# Fitting an antibody to the helices and loops of SdhE

How do you grip a surface that mixes small nonpolar patches with charged side chains? On SdhE, an FAD assembly factor from Gammaproteobacteria, one helix displays alanines and a glycine close to glutamates and an arginine, with loops nearby. A binder must cover the nonpolar parts while repaying any polar group it strips of water.

Our binder is an antibody Fv. Its structures are predicted, and every verdict on binding is computed from them rather than measured.

Target: MLELDLLLEPFVRQRYAQLDAQTQALYRRLLDCEDQQLFDWFLKKQPVPDTELAAMVGEIQLFQRERELNR

Starting design: VH: EVQLVQSGAEVKKPGESLKISCKGSGYTSTLHWDGWVRQMPGKGLEWMGIIYPGDSDTRYSPSFQGQVTISADKSISTAYLQWSSLKASDTAMYYCARSRFSAVYFHFWGQGTLVTVSS VL: DIVMTQSPDSLAVSLGERATINCKSSQSLSLEGMVGDPLAWYQQKPGQPPKLLIYWAFIRASGVPDRFSGSGSGTDFTLTISSLQAEDVAVYYCQQSVNKYLTFGQGTKVEIK

Modelled complex:
């Protein structure tokens, strides 16, 4: 899904390699979710029921917010 | 497993300088913030400041701005807290803490460094 | 500066009963489009460093028992211990981290009644 790819690509490019192994695994687990779930969480802003996935979503959202504020 | 090990307890006199350290191990990433938290005897937690070791971006609580210096050496995974001239009111427990993410929630804590400043 | 005020200052609760700690901020912590509000809860037992319990207002940290939960948004937040255990005797602190400037609440001491 193009919208998801455009949203996640800056994080993967700029942050993923800097994460510890546990957090990289959490990111990969997030990507294993269906595109509809990711769309609902990131674009429709629906609640994330799994607490570890919610933490990963929050980190990505904070990155995006800070990138927008520093333009 | 991430561990934060702080330098040992200090007994100092007013006017002396001091630099205490916090060394992290078991961590393979630089995407984190290191923080310092003061706890005076019998009192609550006070945030002093944080540093992002990647670029040395440093943020101080207004109460501690100009009172201490926070620094880091990312090559040895170590953060520092420094006074140029200690006061008796600096007597406290000092904790280092580290975030797991760039969002600042202290997932990891050092054992604390007790600093006693008396004549 | 965002001031965090906890209530009560101390709380005595019988074993197995519910403990409720409130935290109020001097201004809203909400950030549009985020998973939660930038608020954390810590537990500190005597002679020990603090331990993270909750972050993003509701997310339990790894290894934290299910009896701990966080809720609230904006200016009003709650830590709930659904069934108090002996090992839960501690001081609890809330902490906001808006724009990476942090403040702690004054702490709430929880004791067994």
């Amino acid at each position: 899904m193009l919208e998801l790819d455009l949203l996640l690509e800056p994080f993967v490019r700029q942050r993923y390699a800097q994460l510890d192994a546990q957090t990289q695994a959490l990111y990969r687990r997030l990507l294993d979710c269906e595109d509809q779930q990711l769309f609902d969480w990131f674009l429709k802003k629906q609640p994330v029921p799994d607490t570890e996935l919610a933490a990963m979503v929050g980190e990505i959202q904070l990155f995006q917010r800070e990138r927008e504020l520093n333009r | 497993e991430v561990q934060l090990v702080q330098s040992g307890a200090e007994v100092k006199k007013p006017g002396e300088s001091l630099k205490i350290s916090c060394k992290g191990s078991g961590y393979t990433s630089t995407l984190h913030w290191d923080g310092w938290v003061r706890q005076m005897p019998g009192k609550g937690l006070e945030w002093m400041g944080i540093i992002y070791p990647g670029d040395s971006d440093t943020r101080y609580s207004p109460s501690f701005q100009g009172q201490v210096t926070i620094s880091a050496d990312k090559s040895i995974s170590t953060a520092y807290l420094q006074w140029s001239s200690l006061k008796a009111s600096d007597t406290a427990m000092y904790y280092c803490a580290r975030s797991r993410f760039s969002a600042v929630y202290f997932h990891f804590w050092g054992q604390g460094t007790l600093v006693t400043v008396s004549s | 500066d965002i001031v965090m005020t906890q209530s009560p200052d101390s709380l005595a609760v019988s074993l197995g009963e519910r403990a409720t700690i409130n935290c109020k901020s001097s201004q809203s912590l909400s950030l549009e489009g985020m998973v939660g509000d930038p608020l954390a809860w810590y537990q500190q037992k005597p002679g020990q460093p603090p331990k993270l319990l909750i972050y993003w207002a509701f997310i339990r940290a790894s290894g934290v028992p299910d009896r701990f939960s966080g809720s609230g948004s904006g200016t009003d937040f709650t830590l709930t211990i659904s069934s108090l255990q002996a090992e839960d005797v501690a001081v609890y602190y809330c902490q906001q981290s808006v724009n990476k400037y942090l403040t702690f609440g004054q702490g709430t001491k929880v004791e067994i009644k």

Numbering is sequential along each chain. Antibody residues carry HC (heavy chain) or LC (light chain), and unprefixed residues belong to the target. Each step tests replacements on the reference, the best design so far.

## 1. HC F101S

Q: HC F101, in CDR-H3, rests against the target's T23, A55 and E59. What happens with serine there?

A: Predicted affinity falls sharply, and the model finds no reliable placement for the antibody. Serine probably offers too little nonpolar surface to stand in for the ring. The starting design remains the reference.

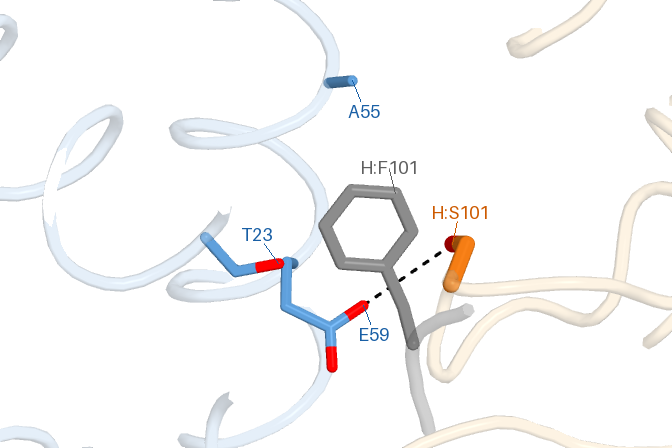
HC F101S near target T23, A55 and E59, with the old side chain gray, the new one orange and target residues blue. The close-ups each come from a single predicted structure, whose polar contacts are dashed; the text counts only contacts that most of the models share.

## 2. HC F101N + LC K100S

Q: The same phenylalanine becomes asparagine, while LC K100 in CDR-L3, the salt-bridge partner of target E66, becomes serine. How does the pair fare?

A: It comes out far behind in the prediction, again with an uncertain binding position. A polar residue at HC 101 may be explanation enough, so the lysine's own worth stays unknown.

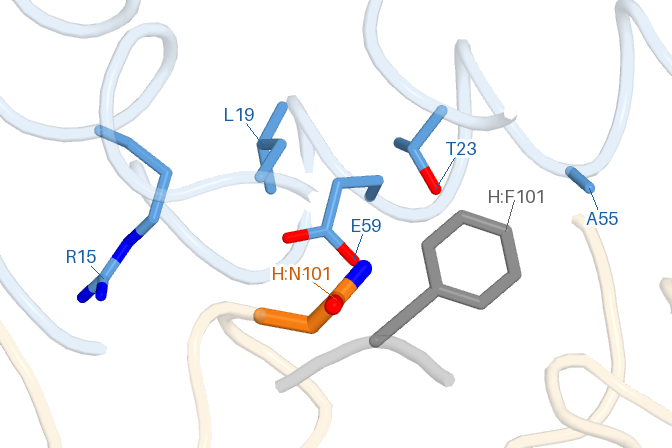
HC F101N with target R15, L19, T23, A55 and E59.

## 3. LC L31Y + LC Y55I

Q: LC L31 in CDR-L1 lies against target R65, and the framework residue LC Y55 covers A55. What if one gains a ring and the other loses one?

A: Computed binding goes down. LC Y31 still meets R65, but LC I55 only grazes A55. The shorter isoleucine may leave that alanine poorly covered, although the two effects cannot be separated.

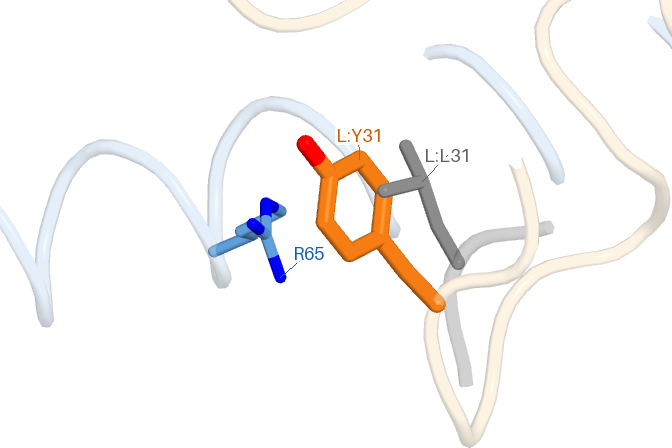
LC L31Y beside target R65.

## 4. HC R100Y

Q: HC R100 in CDR-H3 just brushes the target's Q22, T23, L26 and E52. What does tyrosine do here?

A: The variant ranks far lower, and the complex has no dependable predicted arrangement. Such faint contacts do not explain so large a drop. The arginine's charge or its influence on loop shape may matter.

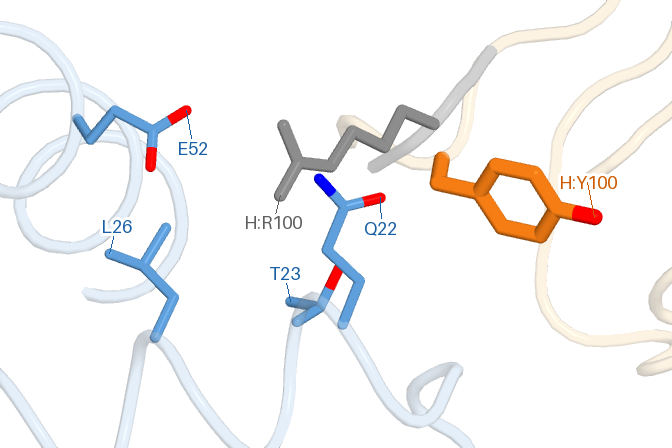
HC R100Y laid onto the reference pose, near target Q22, T23, L26 and E52.

## 5. HC L31N + LC G36Y

Q: HC L31 in CDR-H1 sits against target R15, Q18 and L19, while LC G36 in CDR-L1 has no lasting contact. What do asparagine and tyrosine change?

A: Predicted affinity rises, and this becomes the reference. HC N31 keeps the leucine's neighbours and hydrogen-bonds to R15 and E59. LC Y36 lies against A54 and hydrogen-bonds to the backbone of V48, linking a helix to a loop. Both plausibly help by pairing exposed polar groups.

Nearby, HC S102 gains a hydrogen bond to R15, the LC E32 backbone gains one to R65, and LC V35 shifts from G58 to K45. LC G33 loses its bond to Q61.

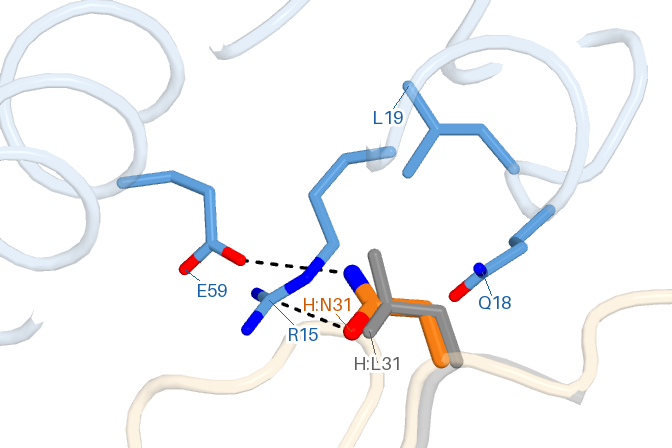
HC L31N among target R15, Q18, L19 and E59.

## 6. HC Y27R

Q: HC Y27 in CDR-H1 skims the target's acidic D20. How does arginine compare?

A: The prediction is essentially unchanged. The arginine grazes Q22 and forms no salt bridge with D20, suggesting that this position is peripheral. The reference keeps its tyrosine.

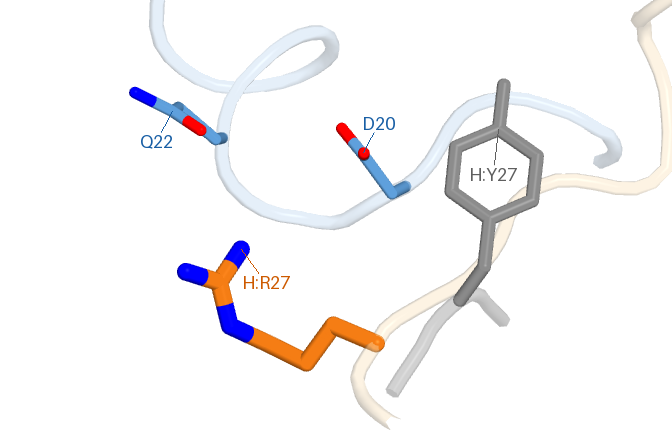
HC Y27R near target D20 and Q22.

## 7. HC D57I + HC S102D + LC G33R

Q: HC D57 in CDR-H2 forms a salt bridge with target R71. HC S102 in CDR-H3 hydrogen-bonds to R15 and E59, and LC G33 in CDR-L1 lightly meets K45 and Q61. What follows from rearranging these charges?

A: The predicted effect is negative. New salt bridges join HC D102 to R15, LC R33 to E68 and HC R100 to D20. However, HC I57 loses R71, and HC D102 brings negative charge close to E59 and E66. That loss and repulsion may outweigh the gains.

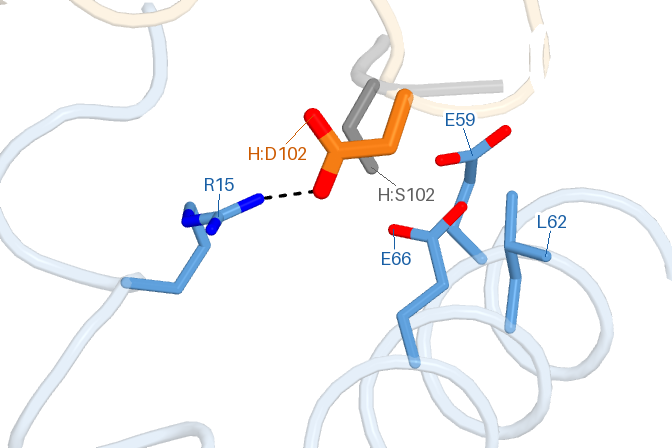
HC S102D with target R15, E59, L62 and E66.

## 8. LC Y36F

Q: LC Y36 touches target A54 and hydrogen-bonds to the V48 backbone. What happens without its hydroxyl?

A: Computed binding goes down steeply. Phenylalanine keeps the A54 contact but cannot make the hydrogen bond. Since only the hydroxyl differs, that bond looks like an important anchor, and LC Y36 stays.

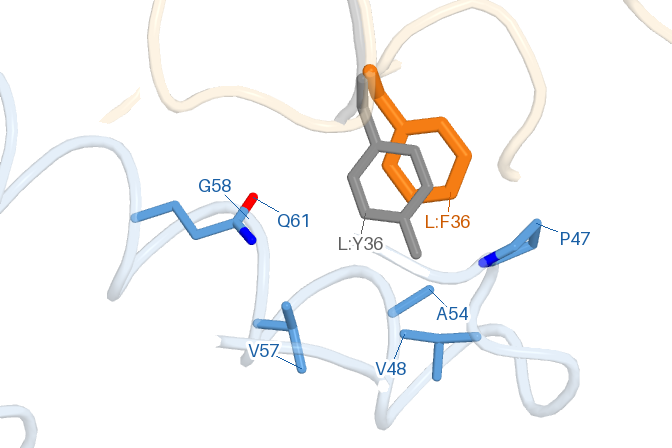
LC Y36F near target P47, V48, A54 and G58.

## 9. LC V35T

Q: LC V35 in CDR-L1 leans on target K45 and hydrogen-bonds to Q61 through its backbone. What does swapping a methyl for a hydroxyl do?

A: This design comes out ahead in the prediction and is the new reference. Threonine keeps the backbone bond and adds a side-chain bond to Q61, while LC I59 slips off T51. The likely advantage is a polar partner for the glutamine with almost no change in shape.

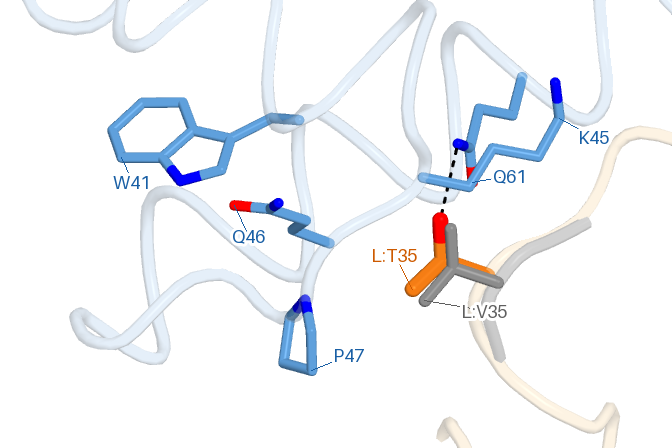
LC V35T with target W41, K45, P47 and Q61.

## 10. HC S29D + LC T35L + LC I59V

Q: HC S29 in CDR-H1 hydrogen-bonds to the target's Q18 backbone and touches L19 and D20. LC T35 bonds to Q61, and LC I59 in CDR-L2 covers A54 and A55. How do aspartate, leucine and valine perform?

A: The predicted effect is strongly negative. HC D29 bonds to the D20 backbone instead, placing like charges together. LC L35 reaches K45, Q46 and P47 but has no side-chain bond to Q61. LC V59 leaves the alanines for T51, and HC Y52 loses its bond to Q18. Any of these could contribute.

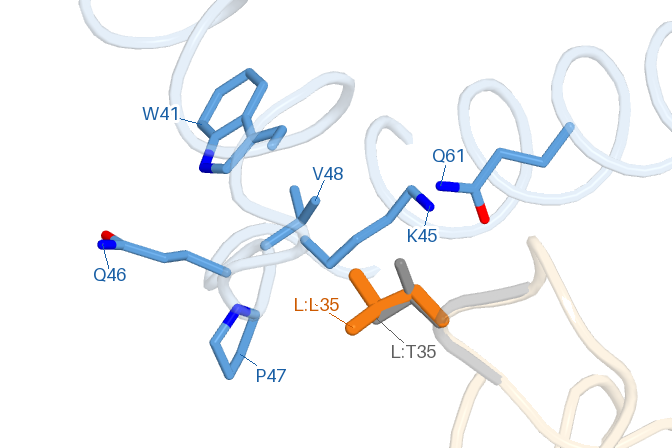
LC T35L near target K45, Q46, P47 and Q61.

## 11. LC N99T

Q: LC N99 in CDR-L3 makes only glancing contact with target R65. What about threonine?

A: It ranks lower. Threonine has no consistent target contact, and the distant HC N31 loses touch with L19. A subtle shift in the pose is possible, but the contacts give no clear cause.

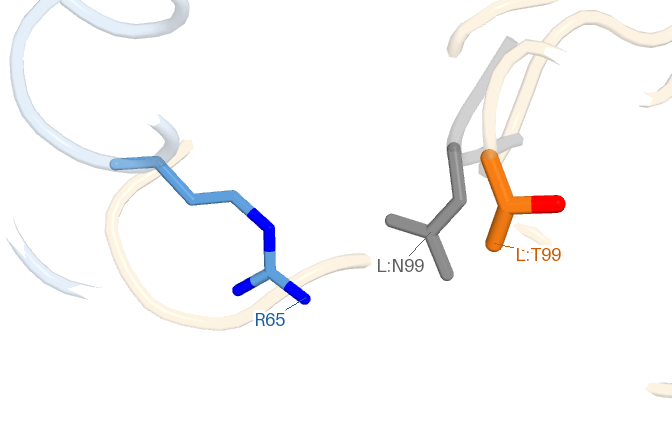
LC N99T near target R65.

## 12. HC R100E

Q: HC R100 now lightly touches target Q22 and T23. What does reversing its charge do?

A: Predicted affinity falls. The glutamate sits near D20, and contacts disappear between HC S29 and D20, HC N31 and L19, and HC Y52 and Q18. Repulsion may unsettle this patch. Neutral tyrosine also fared poorly, so arginine seems to offer something beyond avoiding negative charge.

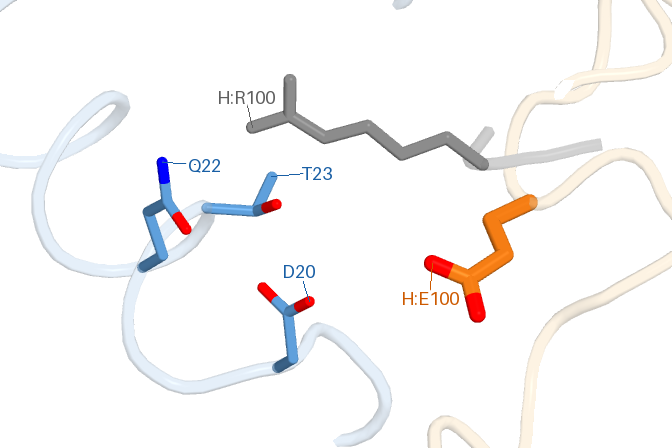
HC R100E with target D20, Q22 and T23.

## 13. HC Y52I + LC I59T

Q: HC Y52 in CDR-H2 hydrogen-bonds to target Q18, and LC I59 rests on A54 and A55. What do isoleucine and threonine bring?

A: The pair comes out behind in the prediction. HC I52 loses regular contact with the target, while LC T59 touches T51 instead of the alanines. Giving up a hydrogen bond and nonpolar cover probably costs something, in unknown proportions.

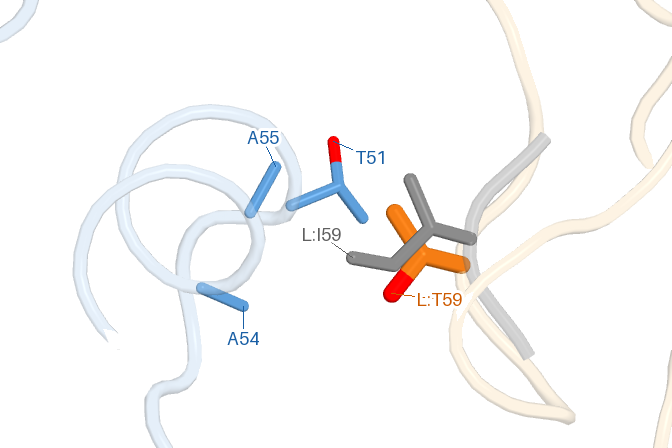
LC I59T near target T51, A54 and A55.

## 14. HC S102G + LC T35P

Q: HC S102 hydrogen-bonds to target R15 and E59, and LC T35 holds Q61 through both backbone and side chain. How do glycine and proline fare?

A: Computed binding goes down by a wide margin. HC G102 retains only the backbone bond to E59. LC P35, lacking both a backbone NH and a hydroxyl, merely rests against Q61. Its neighbour LC Y36 also loses the bond to V48, which suggests that proline distorts CDR-L1.

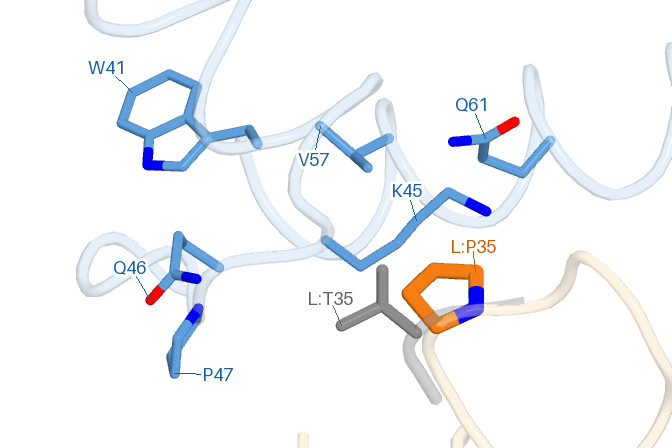
LC T35P with target K45, P47, V57 and Q61.

## 15. HC G54H + HC F101L + HC S102G

Q: HC G54 in CDR-H2 has no stable contact, HC F101 lies against target T23 and E59, and HC S102 bonds to R15 and E59. What is the result of changing all three?

A: The predicted effect is positive, and all three are carried forward. HC H54 settles against Q18, which also gains hydrogen bonds from HC T30. HC L101 stays against E59, and HC G102 keeps its backbone bond there.

A fuller grip on Q18 may explain the gain, though no replacement can be credited alone. Glycine is evidently tolerated at HC 102 in this setting, which points further toward proline as the trouble in step 14.

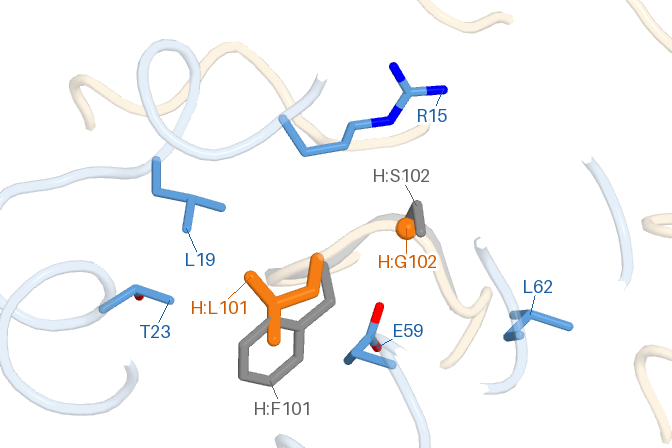
HC F101L + HC S102G near target R15, T23, E59 and L62.

## The resulting design

The best design overall comes from step 15. It carries HC L31N + HC G54H + HC F101L + HC S102G and LC V35T + LC G36Y. Its predicted binding is far stronger than the starting design's, and its interface is modelled with confidence.

Final design: VH: EVQLVQSGAEVKKPGESLKISCKGSGYTSTNHWDGWVRQMPGKGLEWMGIIYPHDSDTRYSPSFQGQVTISADKSISTAYLQWSSLKASDTAMYYCARSRLGAVYFHFWGQGTLVTVSS VL: DIVMTQSPDSLAVSLGERATINCKSSQSLSLEGMTYDPLAWYQQKPGQPPKLLIYWAFIRASGVPDRFSGSGSGTDFTLTISSLQAEDVAVYYCQQSVNKYLTFGQGTKVEIK

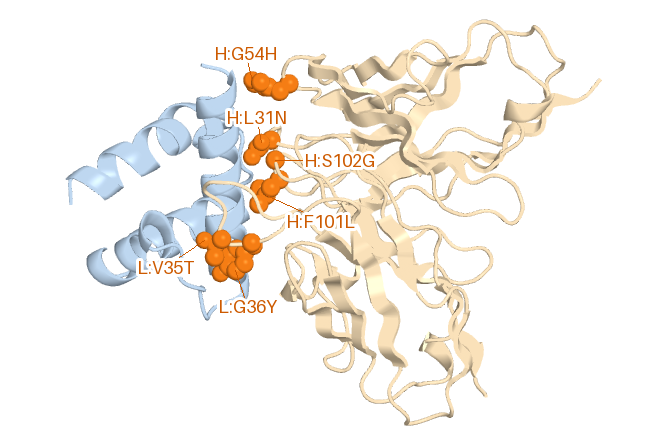
The whole final complex, with the target pale blue, the binder pale orange and side chains that differ from the start as orange spheres.

## What SdhE asks of a binder

The predictions favor well-placed hydroxyls in CDR-L1: tyrosine at LC 36 for the target's V48 backbone, and threonine at LC 35 for Q61. In CDR-H3, they favor arginine at HC 100 and a sizeable nonpolar residue at HC 101. A small, uncharged residue suits HC 102, whose backbone joins that of HC A103 in bonding to E59.

The best model also surrounds target Q18 with HC S29, HC T30, HC N31, HC Y52 and HC H54. It covers the helix's A54, A55, G58 and L62 with LC Y55, LC W56 and LC I59, and pairs LC K100 with E66. Support for these choices is less direct, since none was changed alone.

The predictions argue against small polar residues at HC 101 and against removing the LC Y36 hydroxyl. They also caution against proline at LC 35, shorter side chains over the alanines, and acidic groups near target D20, E59 or E66, even when a new salt bridge comes with them.